Fitting a nanobody to a DUF2487 family protein

The surface in question lies on a DUF2487 family protein from Shimazuella. It is built from several helical stretches and neighboring loops, and it mixes charged side chains with aromatic and aliphatic ones. The binder is a nanobody of 116 residues.

Target sequence: MRLLEKKETNWSTIAPYLDTLLLPVYHYQMVQKELYLEEASLIEYITEELEKRLIGRMLLLPAYSMIGNDYKLLQCMVDNAKKELVHSGFHYTFLVILEGNWEENSLNTPFHLLTVKKEAEKEMELERLYEEVLQIWQSA

Starting nanobody: EVQLVESGGGQVETGGSLRLSCQASGSLLDFYNVAWFRQRPGKEREFVATILIKIDSKTYGSSVKGRFTISRDNAKSTVYLQMNSLKPEDTAVYYCYAYQPGQESWGQGTQVTVSS

Folding the sequences together gives this model.
Amino acid sequence: MRLLEKKETNWSTIAPYLDTLLLPVYHYQMVQKELYLEEASLIEYITEELEKRLIGRMLLLPAYSMIGNDYKLLQCMVDNAKKELVHSGFHYTFLVILEGNWEENSLNTPFHLLTVKKEAEKEMELERLYEEVLQIWQSA
Amino acid sequence: EVQLVESGGGQVETGGSLRLSCQASGSLLDFYNVAWFRQRPGKEREFVATILIKIDSKTYGSSVKGRFTISRDNAKSTVYLQMNSLKPEDTAVYYCYAYQPGQESWGQGTQVTVSS
Repeated sequence: MRLLEKKETNWSTIAPYLDTLLLPVYHYQMVQKELYLEEASLIEYITEELEKRLIGRMLLLPAYSMIGNDYKLLQCMVDNAKKELVHSGFHYTFLVILEGNWEENSLNTPFHLLTVKKEAEKEMELERLYEEVLQIWQSA
Repeated sequence: EVQLVESGGGQVETGGSLRLSCQASGSLLDFYNVAWFRQRPGKEREFVATILIKIDSKTYGSSVKGRFTISRDNAKSTVYLQMNSLKPEDTAVYYCYAYQPGQESWGQGTQVTVSS
């Protein structure tokens, strides 16, 4: 299910079986009035496809879209999201980020990171991330 | 082009049972998920149940949990919805749905009518 995209919101009837949040994270680059949206487009494609492949358990949130990619912005977002989501009733939260843009190895987070590799073919990468979600669901 | 054909609808009394079938023209193993949706009179189409094919993970809408069971038979390329303890509010057109990369497929629907 995608948050804010559905007007037939039977939330009370679907909420009890949703246990997973999918949170896209990306930034915009602007140089001399040129926009570089490759990260945003890739992350949106991946997260939309994951939600379609995993329908029934997953709520796709609007992206945390940022101007600038300072690691501290991501850490601050995670810290703030942790405070709110601990009471949400959702058991899994996946952050979907582009590998290498965020110093993600230093990130202090309770959330699962789905790290997208820009250099990989989109469909192969999507299949890899889909399998990663399935493995996390089965191992809990 | 995948075809989904629902069957097994009909009339039944309150408390009765029905089994819906959704037969796919290809292998179920080609799908990520197969689901049932329903549209009750005057209402929007709503989620009923889904099965994630690879891991056999099953999820139900709150109004049917404990009464309905989704299952599959890979050899017959068929997904089933066993509906028990039927109530008048279960009266709807039931639709089969399947997802594979780049393609969402819907069946034509089968009518289920639960009489008092």

Every structure and outcome here is a computational prediction, and none has been confirmed by experiment. In each round a script makes mutations in the template, meaning the best design so far. Mutated residues always belong to the nanobody, and numbering runs sequentially along each chain instead of following an antibody scheme.

Round 1. Putting leucine in place of Phe31, phenylalanine in place of Leu52 and glutamate in place of Pro101, one in each CDR loop, is predicted to disfavor binding. Neither this variant nor the starting nanobody docks convincingly, so no contacts explain the difference. The starting design remains the template.

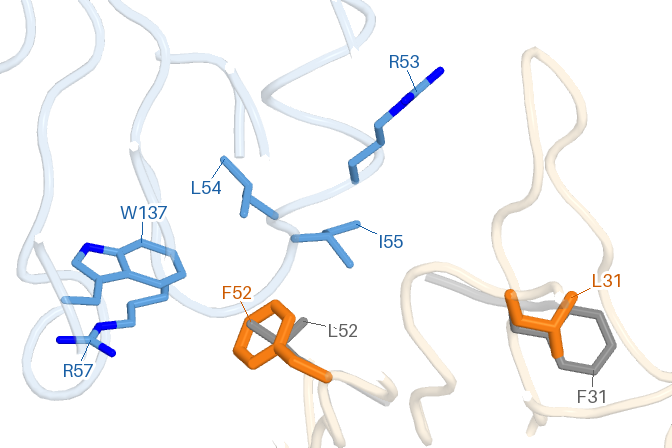
Phenylalanine in place of Leu52 and leucine in place of Phe31 near target Arg53, Leu54 and Trp137, with old side chains gray, new ones orange and target residues blue. Only one of the repeated predictions is pictured each time, with dashes for its possible hydrogen bonds; the discussion ignores those that don't recur across predictions.

Round 2. In silico, isoleucine in place of Leu52, arginine in place of Lys54 and tyrosine in place of Ser57, all in CDR2, should raise affinity greatly. A well-defined complex appears: Ile52 rests on target Leu54, Tyr57 lies against target Arg57, and Arg54 forms a salt bridge with target Glu131 while touching Leu134. Arginine's reach and tyrosine's broad ring plausibly help, though the credit cannot be divided. This becomes the template.

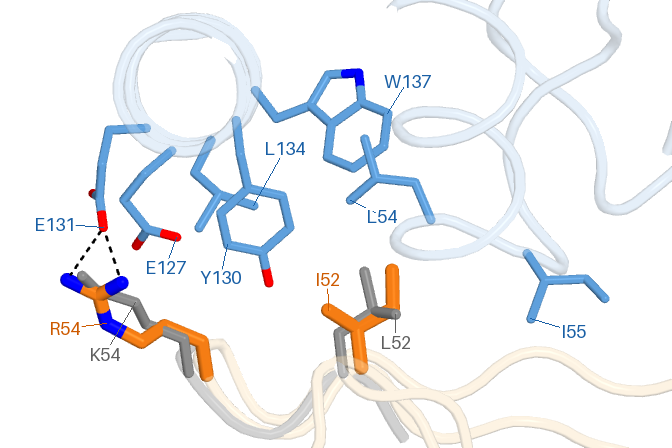
Arginine in place of Lys54 and isoleucine in place of Leu52, with target Leu54, Glu131 and Leu134.

Round 3. Per the model, tryptophan in place of both Ile52 and Glu104 probably impairs recognition severely. The template's Ile52 meets target Leu54, and Glu104 in CDR3 pairs with target Lys52, whereas the variant has no reliable placement. Crowding at 52 or the lost charge pair could be responsible. The template stays.

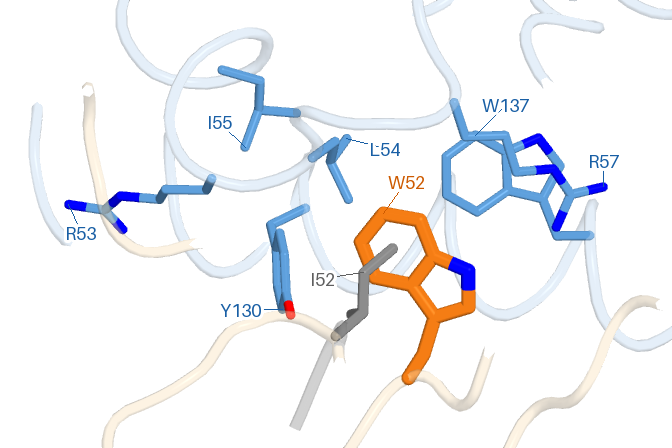
Tryptophan in place of Ile52, with target Leu54, Arg57 and Trp137.

Round 4. Glutamate in place of Tyr32, tyrosine in place of Ile52: the predicted effect is strongly unfavorable. Tyr32, in CDR1, hydrogen-bonds to target Arg53 and Glu127 and lies against Arg53 and Tyr130. Glutamate would remove that ring and bring negative charge toward target Glu127, while tyrosine may be too bulky at 52. No clear complex forms, and both mutations are dropped.

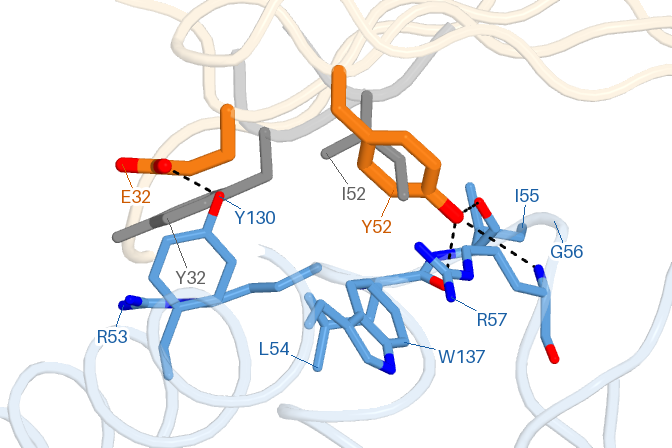
Tyrosine in place of Ile52 and glutamate in place of Tyr32, with target Arg53, Leu54 and Tyr130.

Round 5. Here lysine in place of Arg54 and isoleucine in place of Tyr57 are examined. Predicted binding is greatly diminished, and docking becomes uncertain. Lysine keeps the positive charge, so charge at 54 is apparently not enough: arginine's fit with target Glu131, the ring against target Arg57, or both seem to matter. The template is unchanged.

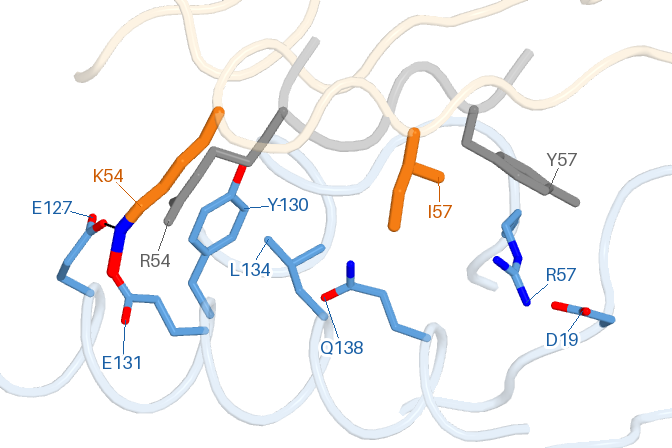
Lysine in place of Arg54 and isoleucine in place of Tyr57, with target Arg57, Glu131 and Leu134.

Round 6. Introducing methionine in place of Val34 in CDR1 and lysine in place of Pro101 in CDR3 is predicted to favor binding. Pro101 only grazes target Arg53 and Glu123, Lys101 makes no lasting contact, and position 34 has none before or after. The contacts do not explain the gain. Both mutations enter the template.

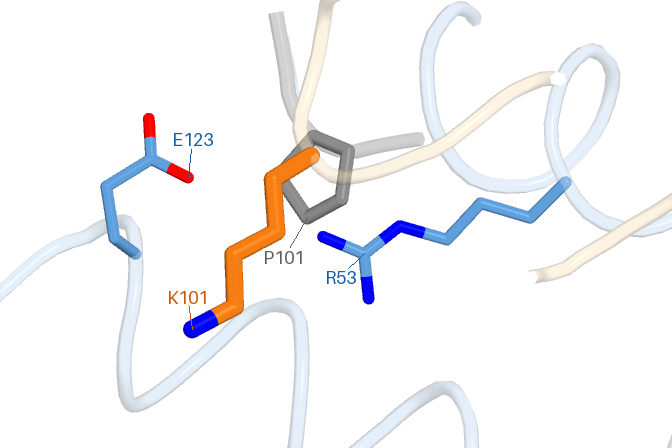
Lysine in place of Pro101, with target Arg53 and Glu123.

Round 7. In silico, glutamate in place of Tyr32, methionine in place of Thr59 and tryptophan in place of Tyr99 should lower affinity sharply. Three hydrogen-bonding hydroxyls go at once: Tyr32's to target Arg53 and Glu127, Thr59's near the target Gly56 backbone, and Tyr99's to target Glu49. Any of these losses could explain why the variant finds no settled position. The template stands.

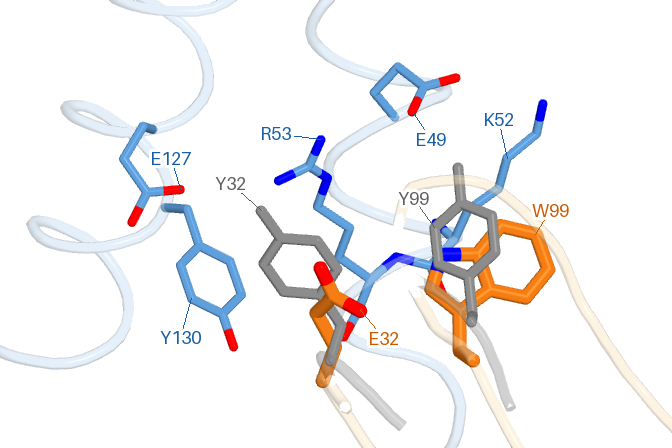
Glutamate in place of Tyr32 and tryptophan in place of Tyr99, with target Glu49, Arg53 and Glu127.

Round 8. Per the model, methionine in place of Thr59 with arginine in place of Tyr99 probably impairs recognition badly. Met59 adds contact with target Ile14 but loses the hydrogen bond to the Gly56 backbone. In CDR3, Arg99 gains a salt bridge to target Glu49, yet gives up tyrosine's contact with target Arg53 and sits near the like-charged Lys52. The new contacts apparently fail to cover these costs, and neither mutation is kept.

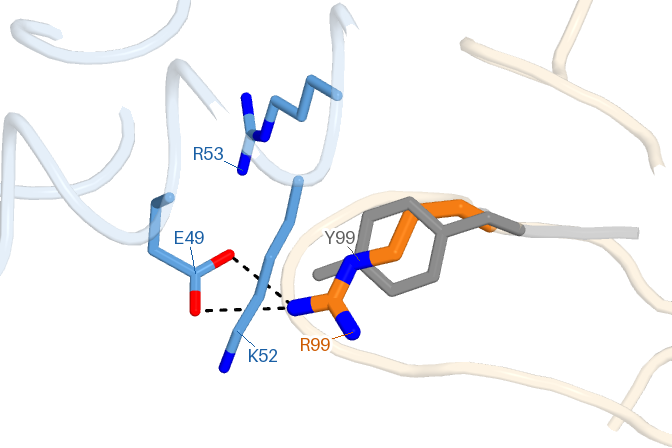
Arginine in place of Tyr99, with target Glu49, Lys52 and Arg53.

Round 9. Asparagine in place of Tyr57, glycine in place of Tyr99: the computed effect is very unfavorable. In the template, Tyr57 touches target Tyr17 and Arg57 and bonds to the Tyr17 backbone, while Tyr99 lies against target Lys52 and Arg53. Aromatic rings pack well along such long basic side chains, and losing two may be why no dependable complex emerges. The template carries on.

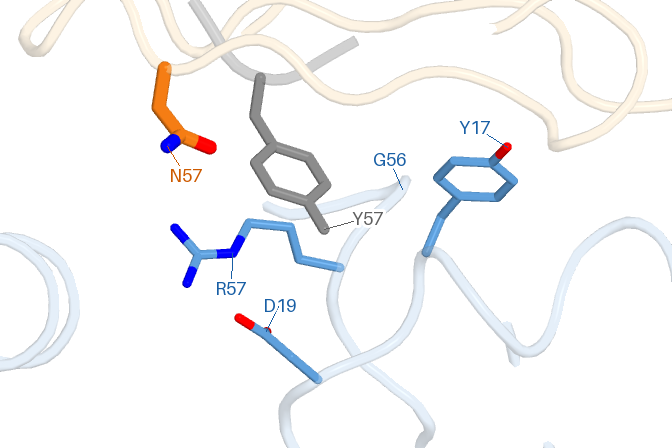
Asparagine in place of Tyr57, with target Tyr17, Asp19 and Arg57.

Round 10. This round examines leucine in place of Ile52 and serine in place of Thr59. Predicted binding is enhanced. Leu52 reaches target Arg57 as well as Leu54, and Ser59 keeps threonine's contacts with target Tyr17 and Gly56, hydrogen bond included. Elsewhere, binder Thr50 now meets target Ile55, and binder Ile55 meets target Leu134. Shedding branches next to the backbone may let CDR2 sit closer. The pair joins the template.

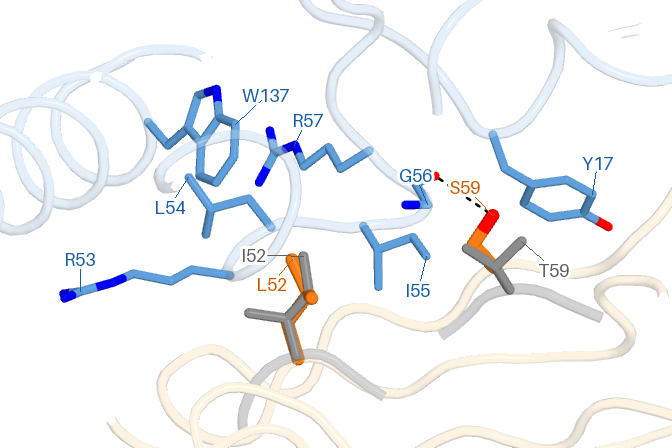
Leucine in place of Ile52 and serine in place of Thr59, with target Tyr17, Leu54, Gly56 and Arg57.

Round 11. Using phenylalanine in place of Tyr32 and isoleucine in place of Leu52 is expected to disfavor binding strongly, leaving no well-defined complex. Isoleucine may forfeit the contact with target Arg57, but it serves in earlier templates. Suspicion therefore falls more on losing the Tyr32 hydroxyl, which bonds to target Arg53 and Glu127. The template is retained.

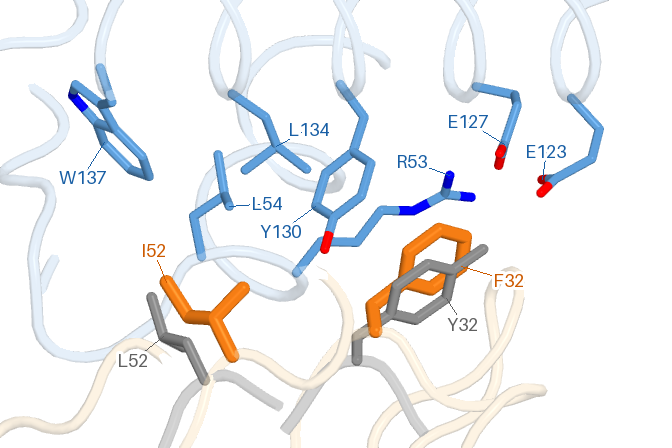
Phenylalanine in place of Tyr32 and isoleucine in place of Leu52, with target Arg53, Leu54 and Glu127.

Round 12. In silico, glutamine in place of Leu52, threonine in place of Tyr57 and leucine in place of Ser59 should lower affinity steeply. The variant cannot be placed with confidence. It would set a polar group against target Leu54, take the ring off target Arg57 and remove the hydroxyl beside target Gly56, all plausible costs. None is carried forward.

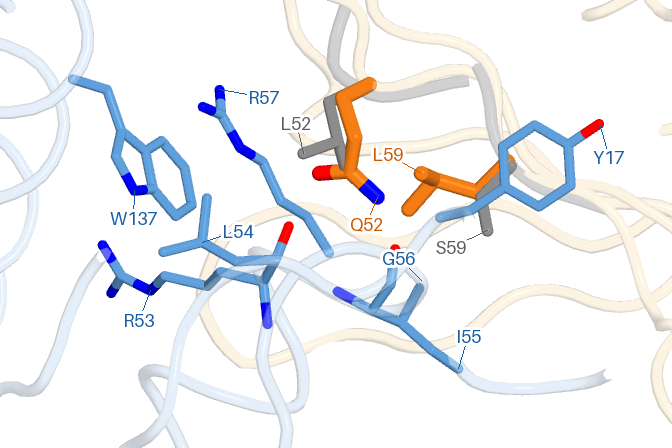
Glutamine in place of Leu52 and leucine in place of Ser59, laid onto the template's pose, with target Tyr17, Leu54 and Gly56.

Round 13. Per the model, phenylalanine in place of Tyr32 with isoleucine in place of Lys58 probably impairs recognition greatly. Phe32 still lies against target Arg53 and Tyr130 but makes neither hydrogen bond, and Ile58 loses lysine's faint touch on target Tyr17. Binder Thr50 and Ser59 also lose some packing. Gains elsewhere, including a salt bridge from binder Arg54 to target Glu127, do not appear to compensate. The template stays.

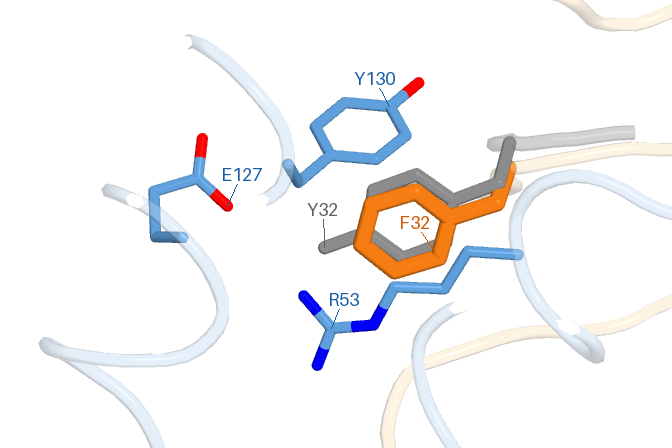
Phenylalanine in place of Tyr32, with target Arg53, Glu127 and Tyr130.

Round 14. Phenylalanine in place of Tyr32, aspartate in place of Gly102: the modelled effect is strongly unfavorable. Again the ring at 32 keeps its packing without the hydrogen bonds. Where glycine has no steady contact, Asp102 bonds to target Tyr45, but it also approaches target Glu49 and Glu123, which probably repel it. Both mutations are discarded.

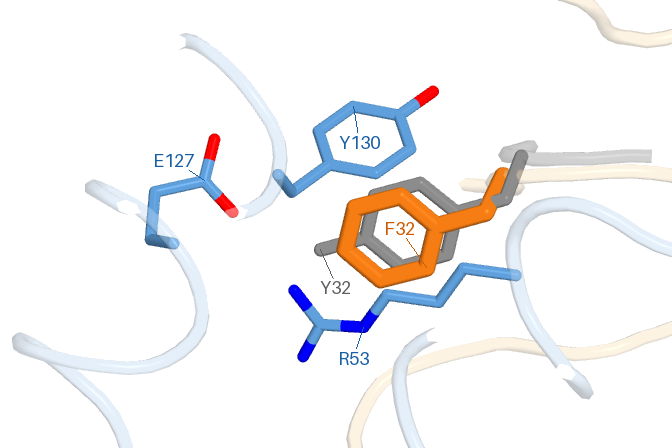
Target Arg53, Glu127 and Tyr130 around phenylalanine in place of Tyr32.

Round 15. Here valine in place of Arg54 and phenylalanine in place of Ser59 are examined. Predicted binding is much diminished. Val54 reaches neither Glu131 nor Leu134 of the target, and Phe59 trades the backbone hydrogen bond for packing along target Ile55, Gly56 and Arg57. The nanobody shifts, perhaps to accommodate the ring, taking its Tyr32 off target Tyr130 and bringing its Glu44 near target Glu8. The template holds.

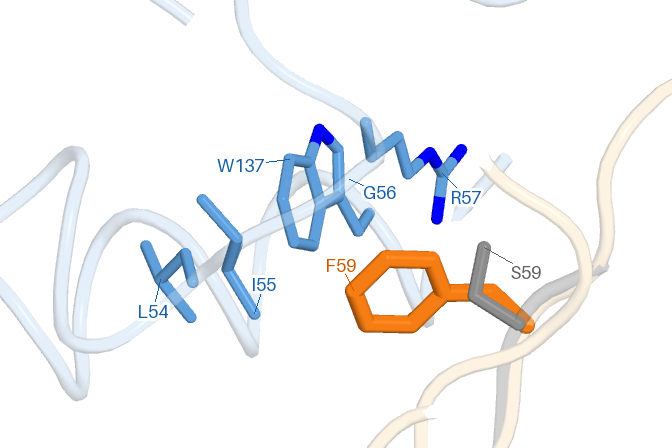
Phenylalanine in place of Ser59, with the template laid onto the new pose beside target Ile55, Gly56 and Arg57.

Round 16. Putting phenylalanine in place of both Tyr32 and Tyr99 is predicted to disfavor binding heavily. Both rings keep their packing partners, while the hydrogen bonds to target Glu49, Arg53 and Glu127 vanish. Since only two hydroxyls are removed, at least one appears important, though their shares cannot be separated. The template is kept.

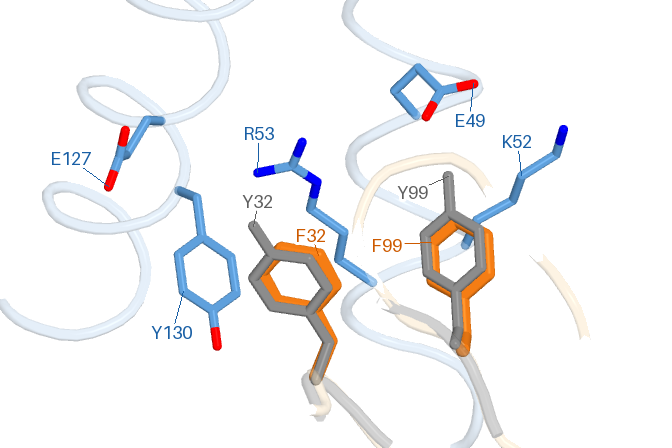
Phenylalanine in place of Tyr32 and Tyr99, with target Glu49, Lys52, Arg53, Glu127 and Tyr130.

The best design overall is the template from round 10, which has a confidently modelled interface and far better predicted binding than the start. It carries Met34, Arg54, Tyr57, Ser59 and Lys101, with the original leucine restored at 52.

Final nanobody: EVQLVESGGGQVETGGSLRLSCQASGSLLDFYNMAWFRQRPGKEREFVATILIRIDYKSYGSSVKGRFTISRDNAKSTVYLQMNSLKPEDTAVYYCYAYQKGQESWGQGTQVTVSS

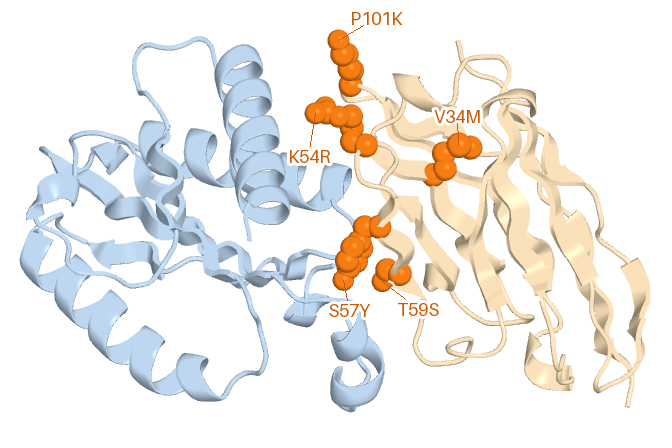
The whole final complex, with the target pale blue, the nanobody pale orange and side chains that differ from the start as orange spheres.

Because every round combines mutations, lessons about single positions are inferences. The predictions favor tyrosines at binder positions 32 and 99, whose rings lie against target Lys52, Arg53 and Tyr130 while their hydroxyls reach Glu49, Arg53 and Glu127. In CDR2 they favor a medium aliphatic residue at 52, preferably leucine, against target Leu54; arginine at 54 for target Glu131; tyrosine at 57 on target Arg57; and a small hydroxyl side chain at 59 for the target Gly56 backbone. Around these, binder Asn33 bonds to the target backbone, binder Ile55 covers target Leu134 and Trp137, and framework residues rest on target Thr13 and Tyr17.

The predictions argue against aromatic or polar residues at 52, bulk at 59, shorter side chains at 54 and 57, and replacing either tyrosine at 32 or 99. They also discourage a new charge that gains one partner while landing beside a like charge on the target.